# Shaping an antibody Fv against a DUF2703 protein

The target is a DUF2703 domain-containing protein from Bacillota.

Target sequence: MKTLKIEWKHLDVEGETCDRCYDTGENLANEVKRLNRALQSKGIEVEWIETKLDDTQIPQSNMLLFNGVPIEDILNIEVSENYCDSCTTLLGAETYCRTVRYEGNEYEDIPAKAIRQAALKVMGIDEEPPAEKSCCSCNSSGCC

Starting heavy (HC) and light (LC) chains, each numbered sequentially: VH: QITLKESGPTLVKPTQTLTLTCTVSGFSLSHRKYHWIRQPPGKALEWLGVIHHNDKKYYNAAFMSRLTITKDNSKNQVVLTMNNMDPVDTATYYCARSKLVGLEFDYWGQGTLVTVSS VL: DIQMTQSPSSLSASVGDRVTITCKASQDIFKYLAWYQQKPGKAPKLLIYDAKKRATGVPDRFSGSGYGTDFTFTISSLQPEDIATYFCQQTLDSPLTFGQGTKLEIK

Structure prediction before any mutation:
Amino acid sequence: MKTLKIEWKHLDVEGETCDRCYDTGENLANEVKRLNRALQSKGIEVEWIETKLDDTQIPQSNMLLFNGVPIEDILNIEVSENYCDSCTTLLGAETYCRTVRYEGNEYEDIPAKAIRQAALKVMGIDEEPPAEKSCCSCNSSGCC
Amino acid sequence: QITLKESGPTLVKPTQTLTLTCTVSGFSLSHRKYHWIRQPPGKALEWLGVIHHNDKKYYNAAFMSRLTITKDNSKNQVVLTMNNMDPVDTATYYCARSKLVGLEFDYWGQGTLVTVSS
Amino acid sequence: DIQMTQSPSSLSASVGDRVTITCKASQDIFKYLAWYQQKPGKAPKLLIYDAKKRATGVPDRFSGSGYGTDFTFTISSLQPEDIATYFCQQTLDSPLTFGQGTKLEIK
Repeated sequence: MKTLKIEWKHLDVEGETCDRCYDTGENLANEVKRLNRALQSKGIEVEWIETKLDDTQIPQSNMLLFNGVPIEDILNIEVSENYCDSCTTLLGAETYCRTVRYEGNEYEDIPAKAIRQAALKVMGIDEEPPAEKSCCSCNSSGCC
Repeated sequence: QITLKESGPTLVKPTQTLTLTCTVSGFSLSHRKYHWIRQPPGKALEWLGVIHHNDKKYYNAAFMSRLTITKDNSKNQVVLTMNNMDPVDTATYYCARSKLVGLEFDYWGQGTLVTVSS
Repeated sequence: DIQMTQSPSSLSASVGDRVTITCKASQDIFKYLAWYQQKPGKAPKLLIYDAKKRATGVPDRFSGSGYGTDFTFTISSLQPEDIATYFCQQTLDSPLTFGQGTKLEIK
């Protein structure tokens, strides 16, 4: 049994987090359920863990690590930051939090598709390519 | 201290609309999911639906045609509306908060018994 | 919908006994199972989540195990205050569904 461990790092203020971290956590939890269904037959178990951060650790907030490797390094995507209204409200101070650029768009919450892509890549599983023409139609034992 | 309290009518006539209000104290509605769950007398709990902090809603398909969940952040309230009540809808109705991430219910209201009869 | 079936439906045991309750899912739910305690006239209280993790403030005598379709809840040494109905919940898919409960009584 191989194990993929995904660490979710997020700001915690008395049991609360910002909107983007909340949404990343929801995407992660749901995608882990889908990954376990898809990968159980390959002997792979997927689990996630939560790492709560205080206000001195904001640059690490909204981060996902797959067996210790950040998603941005796995997918070779850029990390940026923008103004985080919900973080600012929680902390009482102007706060900028992580974003990721994925498939040409900037995301505050890390998309489930990105999480899936990273998980498959780390475990060495190729994604199915776009449908292509088959070499022949096989409806008997003598196909091309 | 976080508390949830259901309020609304305890007796409803068949075909009428039930409206229940869950008032959340000691905690903001932000950053959590709130559910309505009911328990018919002597039977298992039945999940009705959930509302997320961003107003996304998911309902049990068995009830979705007559069920609406809304929230009012300014009053810290989550509201259940259930149309066309029938005697089989007699149950104790709970509001509950699920964990930050996940679908386990870490806080429950005390529940309110709603009887549907002529 | 995922059906959750508990056994036994009722159980009588003495203080200090080991109590075991089982829950079976109609399909694979991996680890996504919770256990609740409900005392008469009260709301349920979460005891166990992810099949085996204790919720905050839950005594060590309560434990859970299982994976897939078959799950077990154990009270290692029954206490008088443990009189309640216990039920499981699958947390994998909508609609969330619950076991019918096991009523635990002290002899």

All structures and changes in binding here are computed predictions, not measurements.

## The light chain's CDR-L1 and CDR-L3

What happens with LC p.Tyr32Gly/p.Thr91Val? LC Tyr32 rests against target Lys33, and the backbone of LC Thr91 hydrogen-bonds to the same lysine. The variant ranks lower than the starting design, which remains the baseline. No reliable pose emerges. Losing the ring that supports the lysine is a plausible cost, but the two mutations are not tested apart.

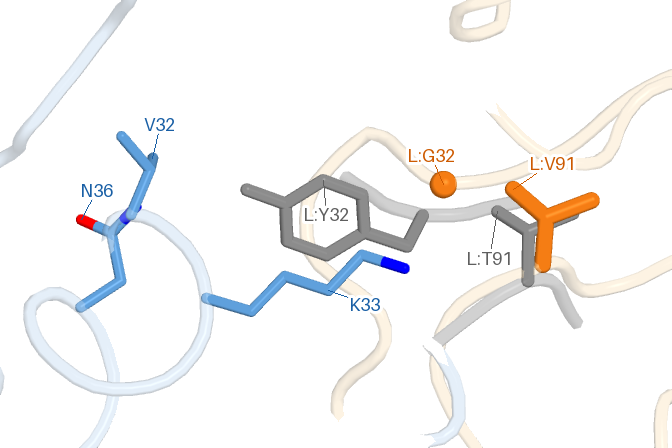
LC p.Tyr32Gly/p.Thr91Val, with old side chains in gray, new ones in orange, and target Val32, Lys33 and Asn36 in blue. The close-ups each come from a single predicted structure, whose polar contacts are dashed; the discussion ignores those that don't recur across predictions.

How does LC p.Ser94Tyr fare? LC Ser94, in CDR-L3, has no stable contact with the target. The modelled interface deteriorates, and serine stays. The complex cannot be placed with confidence, so there are no contacts to explain the result.

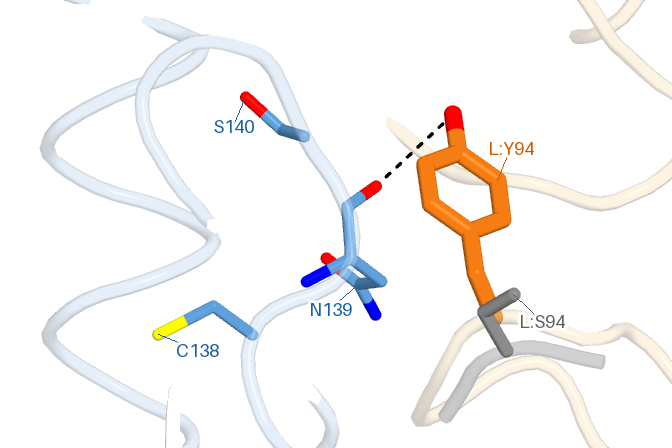
LC p.Ser94Tyr with target Cys138, Asn139 and Ser140.

## Around CDR-H2

What does HC p.His53Tyr/p.Lys99Leu do? HC His53, in CDR-H2, lies against target Asp19 and Tyr22 and hydrogen-bonds to Asp23, while HC Lys99 in CDR-H3 has no consistent partner. The variant scores above the baseline and replaces it. HC Tyr53 keeps the histidine's contacts and also packs against Asp23, and HC Ser28 gains a hydrogen bond to target Glu16. The larger ring may cover this helix better, though HC Leu99, still without a partner, could contribute indirectly.

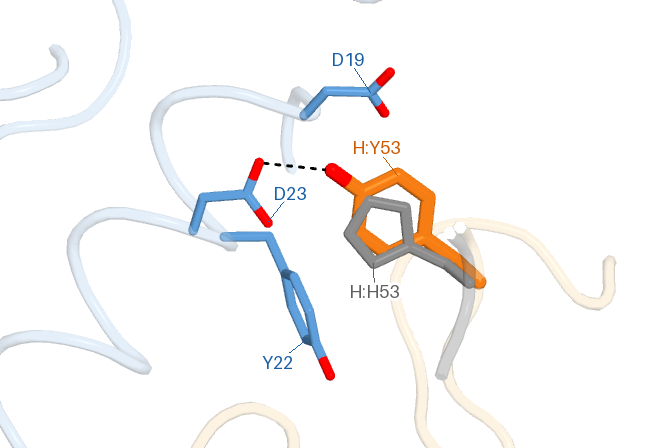
HC p.His53Tyr with target Asp19, Tyr22 and Asp23.

Does HC p.Tyr58Phe/LC p.Asp93Glu make a difference? HC Tyr58 meets Asn139, Ser140 and Cys143 in the target's tail. LC Asp93 forms a salt bridge with target Arg37 and a hydrogen bond to the backbone of Ser137. The ranking is about level, and neither mutation is kept. HC Phe58 contacts target Ser141 and Gly142, LC Glu93 retains only the salt bridge, and HC Val101 picks up target Ala29. Preserving the ring and the charge probably makes this an even trade.

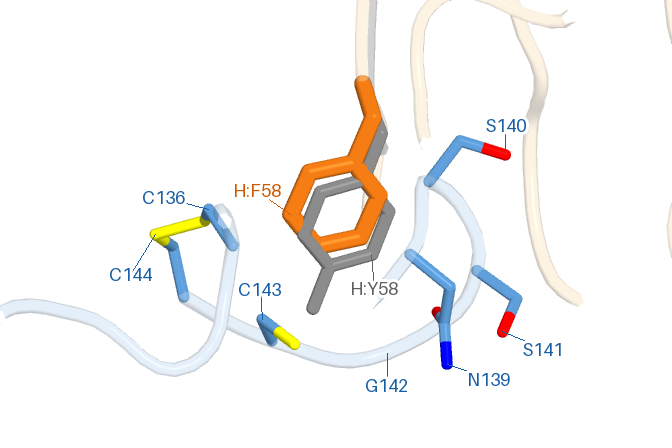
HC p.Tyr58Phe with the target's tail, including Asn139 through Cys144.

What about HC p.Arg32Lys/p.Tyr58Arg? HC Arg32, in CDR-H1, hydrogen-bonds to the backbone of target Gly15, and HC Tyr58 lies on the tail. The pair is predicted to weaken binding and is dropped. The pose shifts: HC Lys32 forms a salt bridge with target Glu16, HC Ser28 loses its bond to that glutamate, and HC Val101 reaches target Ala29. HC Arg58 only grazes target Ser141 and Cys144. The rearrangement may cost more than the salt bridge returns.

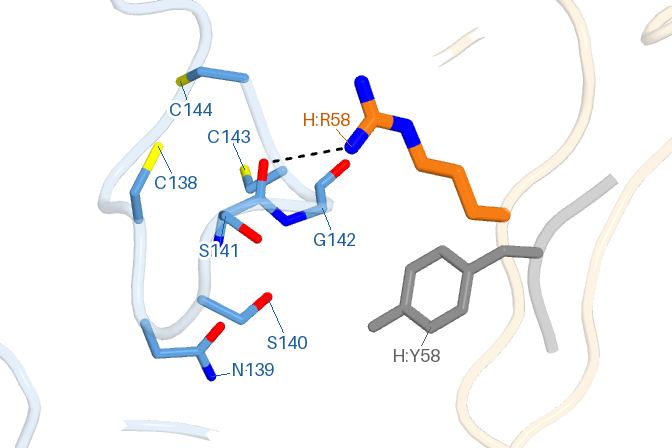
HC p.Tyr58Arg with target Cys138 through Cys144.

Where does HC p.Tyr58Ile rank? It removes the ring that meets target Asn139, Ser140 and Cys143. It ranks higher and becomes the baseline. HC Ile58 makes no lasting target contact, so new packing does not explain the gain. Perhaps the tail contacts are worth little, and a compact, branched side chain suits the antibody's own structure better than a ring or a long arginine.

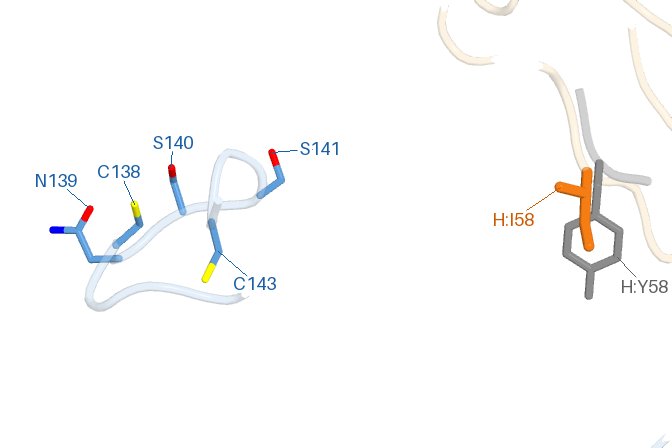
HC p.Tyr58Ile with target Cys138 through Ser141, and Cys143.

## CDR-H3 and the surrounding loops

What follows from HC p.Val101Gly? HC Val101, in CDR-H3, packs against target Trp8, Gly25 and Trp48. The modelled interface improves, and glycine is carried forward. Its backbone hydrogen-bonds to target Glu26. Elsewhere, HC His52 gains a hydrogen bond to target Tyr22 as HC His31 loses contact with that ring, and LC Lys31 forms a salt bridge with target Glu47. Glycine's small size and flexibility likely let the loop settle closer to the helix.

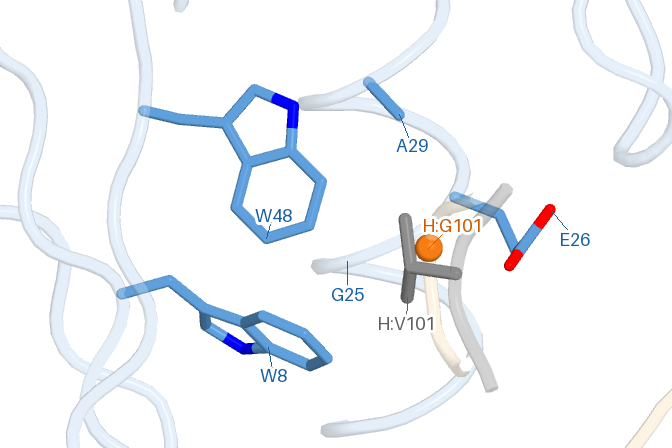
HC p.Val101Gly with target Trp8, Gly25, Glu26, Ala29 and Trp48.

How does HC p.Leu100Ile/LC p.Phe30Asn compare? HC Leu100 touches target Trp8, Thr17 and Tyr22, while LC Phe30 in CDR-L1 covers target Asn36, Arg37 and Gln40. Together the mutations are predicted to strengthen binding, and both are kept. HC Ile100 sits against target Trp8, Tyr22, Gly25 and Glu26. LC Asn30 hydrogen-bonds to target Gln40, and LC Lys31 switches from target Glu47 to Glu45. Isoleucine's shape may fit the helix better, asparagine may suit its polar surroundings, or both.

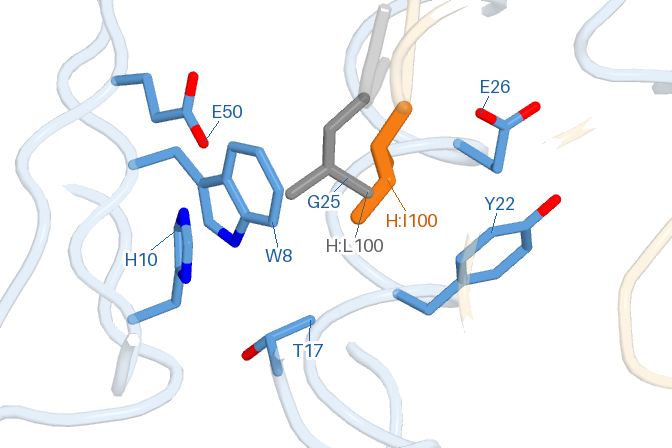
HC p.Leu100Ile with target residues including Trp8, Thr17, Tyr22, Gly25 and Glu26.

What is the effect of HC p.Tyr53His/LC p.Asp28Pro? HC Tyr53 covers target Asp19, Tyr22 and Asp23, bonding to the last, and LC Asp28 in CDR-L1 hydrogen-bonds to target Gln40. This variant scores below the baseline and is set aside. HC His53 retains only the Tyr22 packing and the Asp23 bond, and LC Pro28 has no regular partner. HC Ser28 and His52 lose their hydrogen bonds, and HC Ile100 leaves target Gly25. This fits a preference for tyrosine at HC 53, though proline may share the blame.

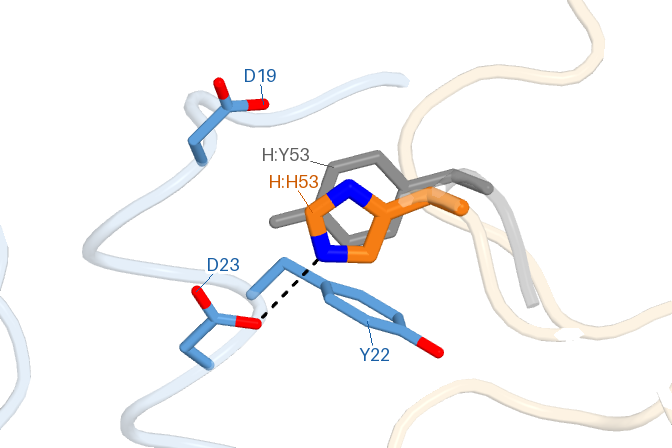
HC p.Tyr53His with target Asp19, Tyr22 and Asp23.

What comes of HC p.Gly102Arg/LC p.Ser94Tyr? HC Gly102, in CDR-H3, has no settled contact, and LC Ser94 just brushes target Cys143. The pair ranks higher and enters the baseline. HC Arg102 lies against target Trp48, LC Tyr94 finds no stable partner, and the backbone of LC Leu92 regains a hydrogen bond to target Lys33. Arginine packs well on aromatic rings and is the likelier contributor, since LC Tyr94 alone ranks lower on the starting design, but it is never tested by itself.

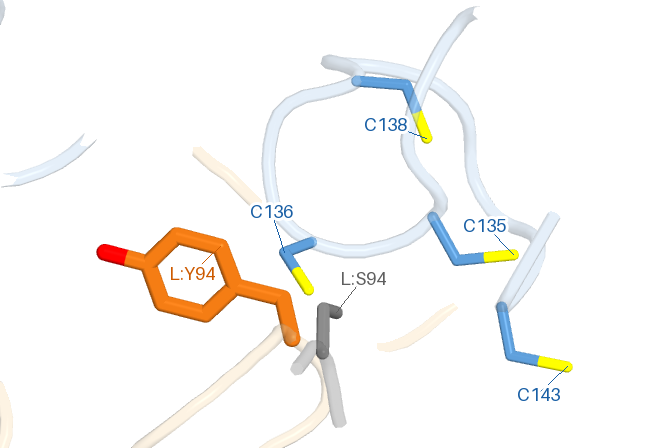
LC p.Ser94Tyr with target Cys135, Cys136, Cys138 and Cys143.

## Across the loops of both chains

How does the interface respond to HC p.Lys56His/LC p.Asp28Asn? HC Lys56, in CDR-H2, has no persistent contact, while LC Asp28 bonds to target Gln40. The modelled interface deteriorates, so the baseline stands. HC His56 is likewise unengaged and LC Asn28 keeps the hydrogen bond, so the contacts leave the decline unexplained.

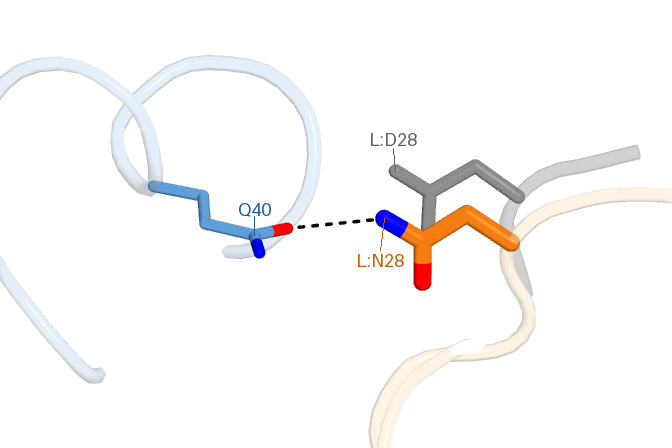
LC p.Asp28Asn with target Gln40.

And HC p.Arg32Ile/p.His52Tyr? HC Arg32 bonds to the backbone of target Gly15, and HC His52 in CDR-H2 to target Tyr22. Binding is predicted to weaken, and neither mutation is kept. HC Ile32 has no firm contact, and HC Tyr52 merely skims target Tyr22 and Glu26. HC Ser30 gains a bond to target Glu16, while HC His31 loses its packing against target Cys18. The lost hydrogen bonds probably matter: an isoleucine side chain cannot donate one, and tyrosine may be too long to replace this histidine.

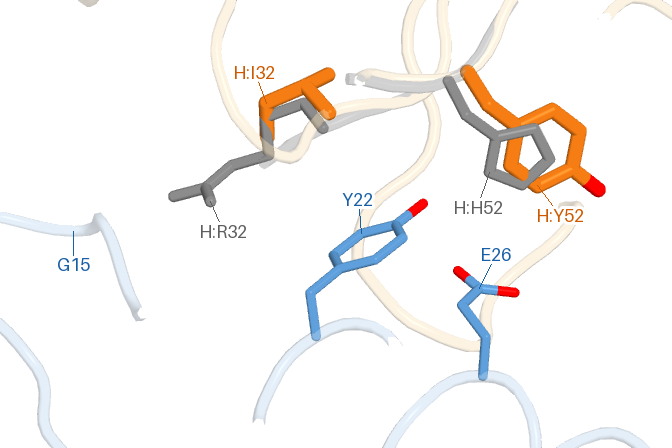
HC p.Arg32Ile/p.His52Tyr with target Gly15, Tyr22 and Glu26.

What does LC p.Lys53Leu bring? LC Lys53, in CDR-L2, makes only glancing contact with target Glu47. The variant scores about even with the baseline and is not adopted. LC Leu53 does not engage the target, and LC Lys31 loses its salt bridge to target Glu45, suggesting that these charged contacts contribute little.

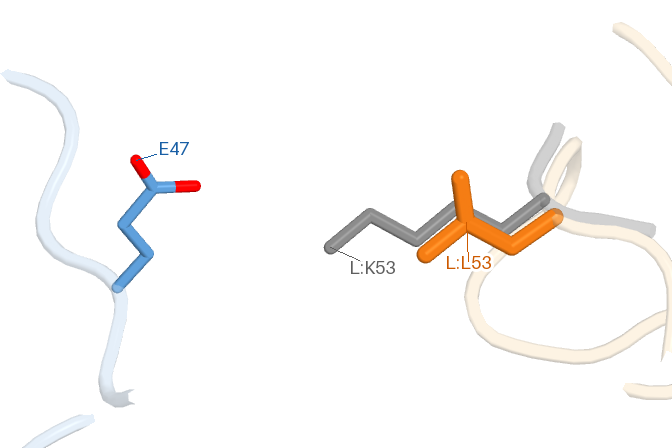
LC p.Lys53Leu with target Glu47.

Where does LC p.Tyr94Phe land? LC Tyr94 has no sustained target contact. Predicted binding is essentially unchanged, and tyrosine stays. LC Phe94 brushes target Cys135 and Ser137. LC Lys31 bonds to the backbone of target Val46 and LC Lys53 pairs with target Glu47, but LC Leu92 loses its bond to target Lys33. The hydroxyl appears dispensable.

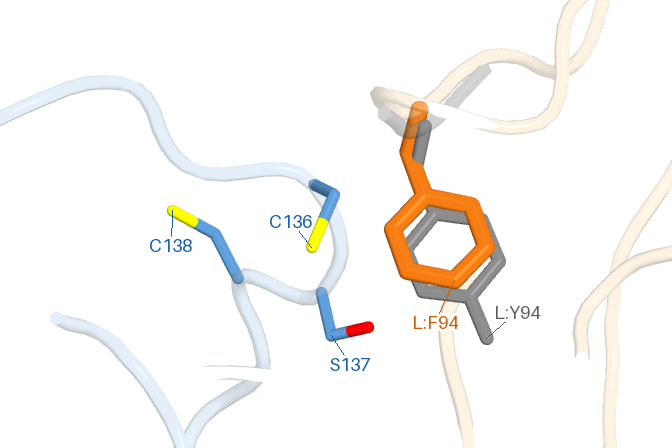
LC p.Tyr94Phe with target Cys136, Ser137 and Cys138.

What happens with HC p.Ile58Tyr/p.Gly101His? HC Ile58 lightly touches target Cys138 and Asn139, and the backbone of HC Gly101 bonds to target Glu26. The variant ranks far lower and is discarded. No dependable pose is found. Histidine may crowd a spot where glycine already outranks valine, and restoring HC Tyr58 reverses another favorable mutation, so both could contribute.

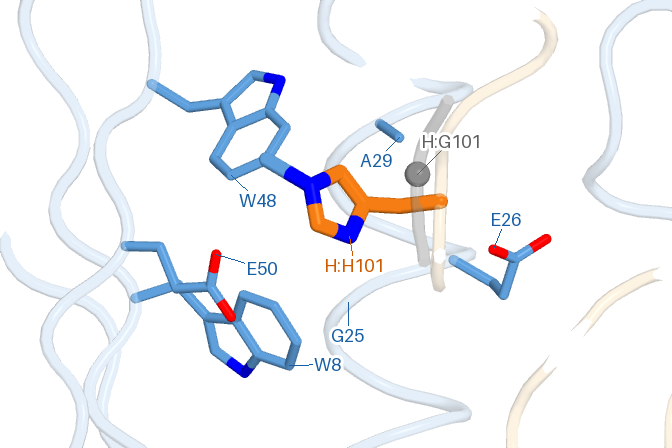
HC p.Gly101His with target residues including Trp8, Gly25, Glu26 and Trp48.

## The whole interface

The best design carries HC p.His53Tyr/p.Tyr58Ile/p.Lys99Leu/p.Leu100Ile/p.Val101Gly/p.Gly102Arg and LC p.Phe30Asn/p.Ser94Tyr. It ranks far higher than the start, and its interface is predicted with confidence.

Final sequences: VH: QITLKESGPTLVKPTQTLTLTCTVSGFSLSHRKYHWIRQPPGKALEWLGVIHYNDKKIYNAAFMSRLTITKDNSKNQVVLTMNNMDPVDTATYYCARSLIGRLEFDYWGQGTLVTVSS VL: DIQMTQSPSSLSASVGDRVTITCKASQDINKYLAWYQQKPGKAPKLLIYDAKKRATGVPDRFSGSGYGTDFTFTISSLQPEDIATYFCQQTLDYPLTFGQGTKLEIK

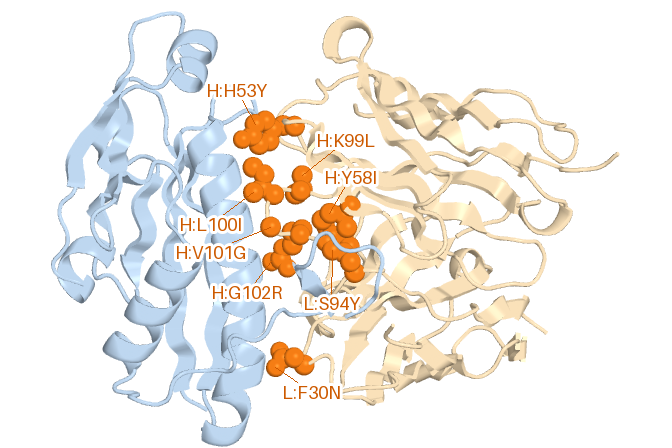
The final complex, with the target in pale blue, the binder in pale orange and side chains that differ from the start as orange spheres.

What does this target want from a binder? The predictions favor a CDR-H3 that fits closely by target Trp8, Glu26 and Trp48, with a branched hydrophobic residue at HC 100, glycine at HC 101 and arginine at HC 102. Of these, only glycine is supported by a single mutation. They also favor tyrosine at HC 53 over target Asp19, Tyr22 and Asp23. Polar residues surround this patch: HC Ser28, His31, Arg32 and His52 supply hydrogen bonds, and HC Lys33 pairs with target Glu26.

On the light chain, the favored model holds target Lys33 with the ring of LC Tyr32 and the backbones of LC Thr91 and Leu92. It meets target Gln40 with hydrogen-bonding side chains from LC Asp28, Asn30 and framework Tyr67.

The predictions argue against bulk at HC 101 and, less certainly because the mutations come in pairs, against removing the LC Tyr32 ring or the hydrogen bonds of HC Arg32 and His52. They give little reason to reach for the target's cysteine-rich tail, since isoleucine at HC 58 scarcely meets it yet outranks the tyrosine that lies against it.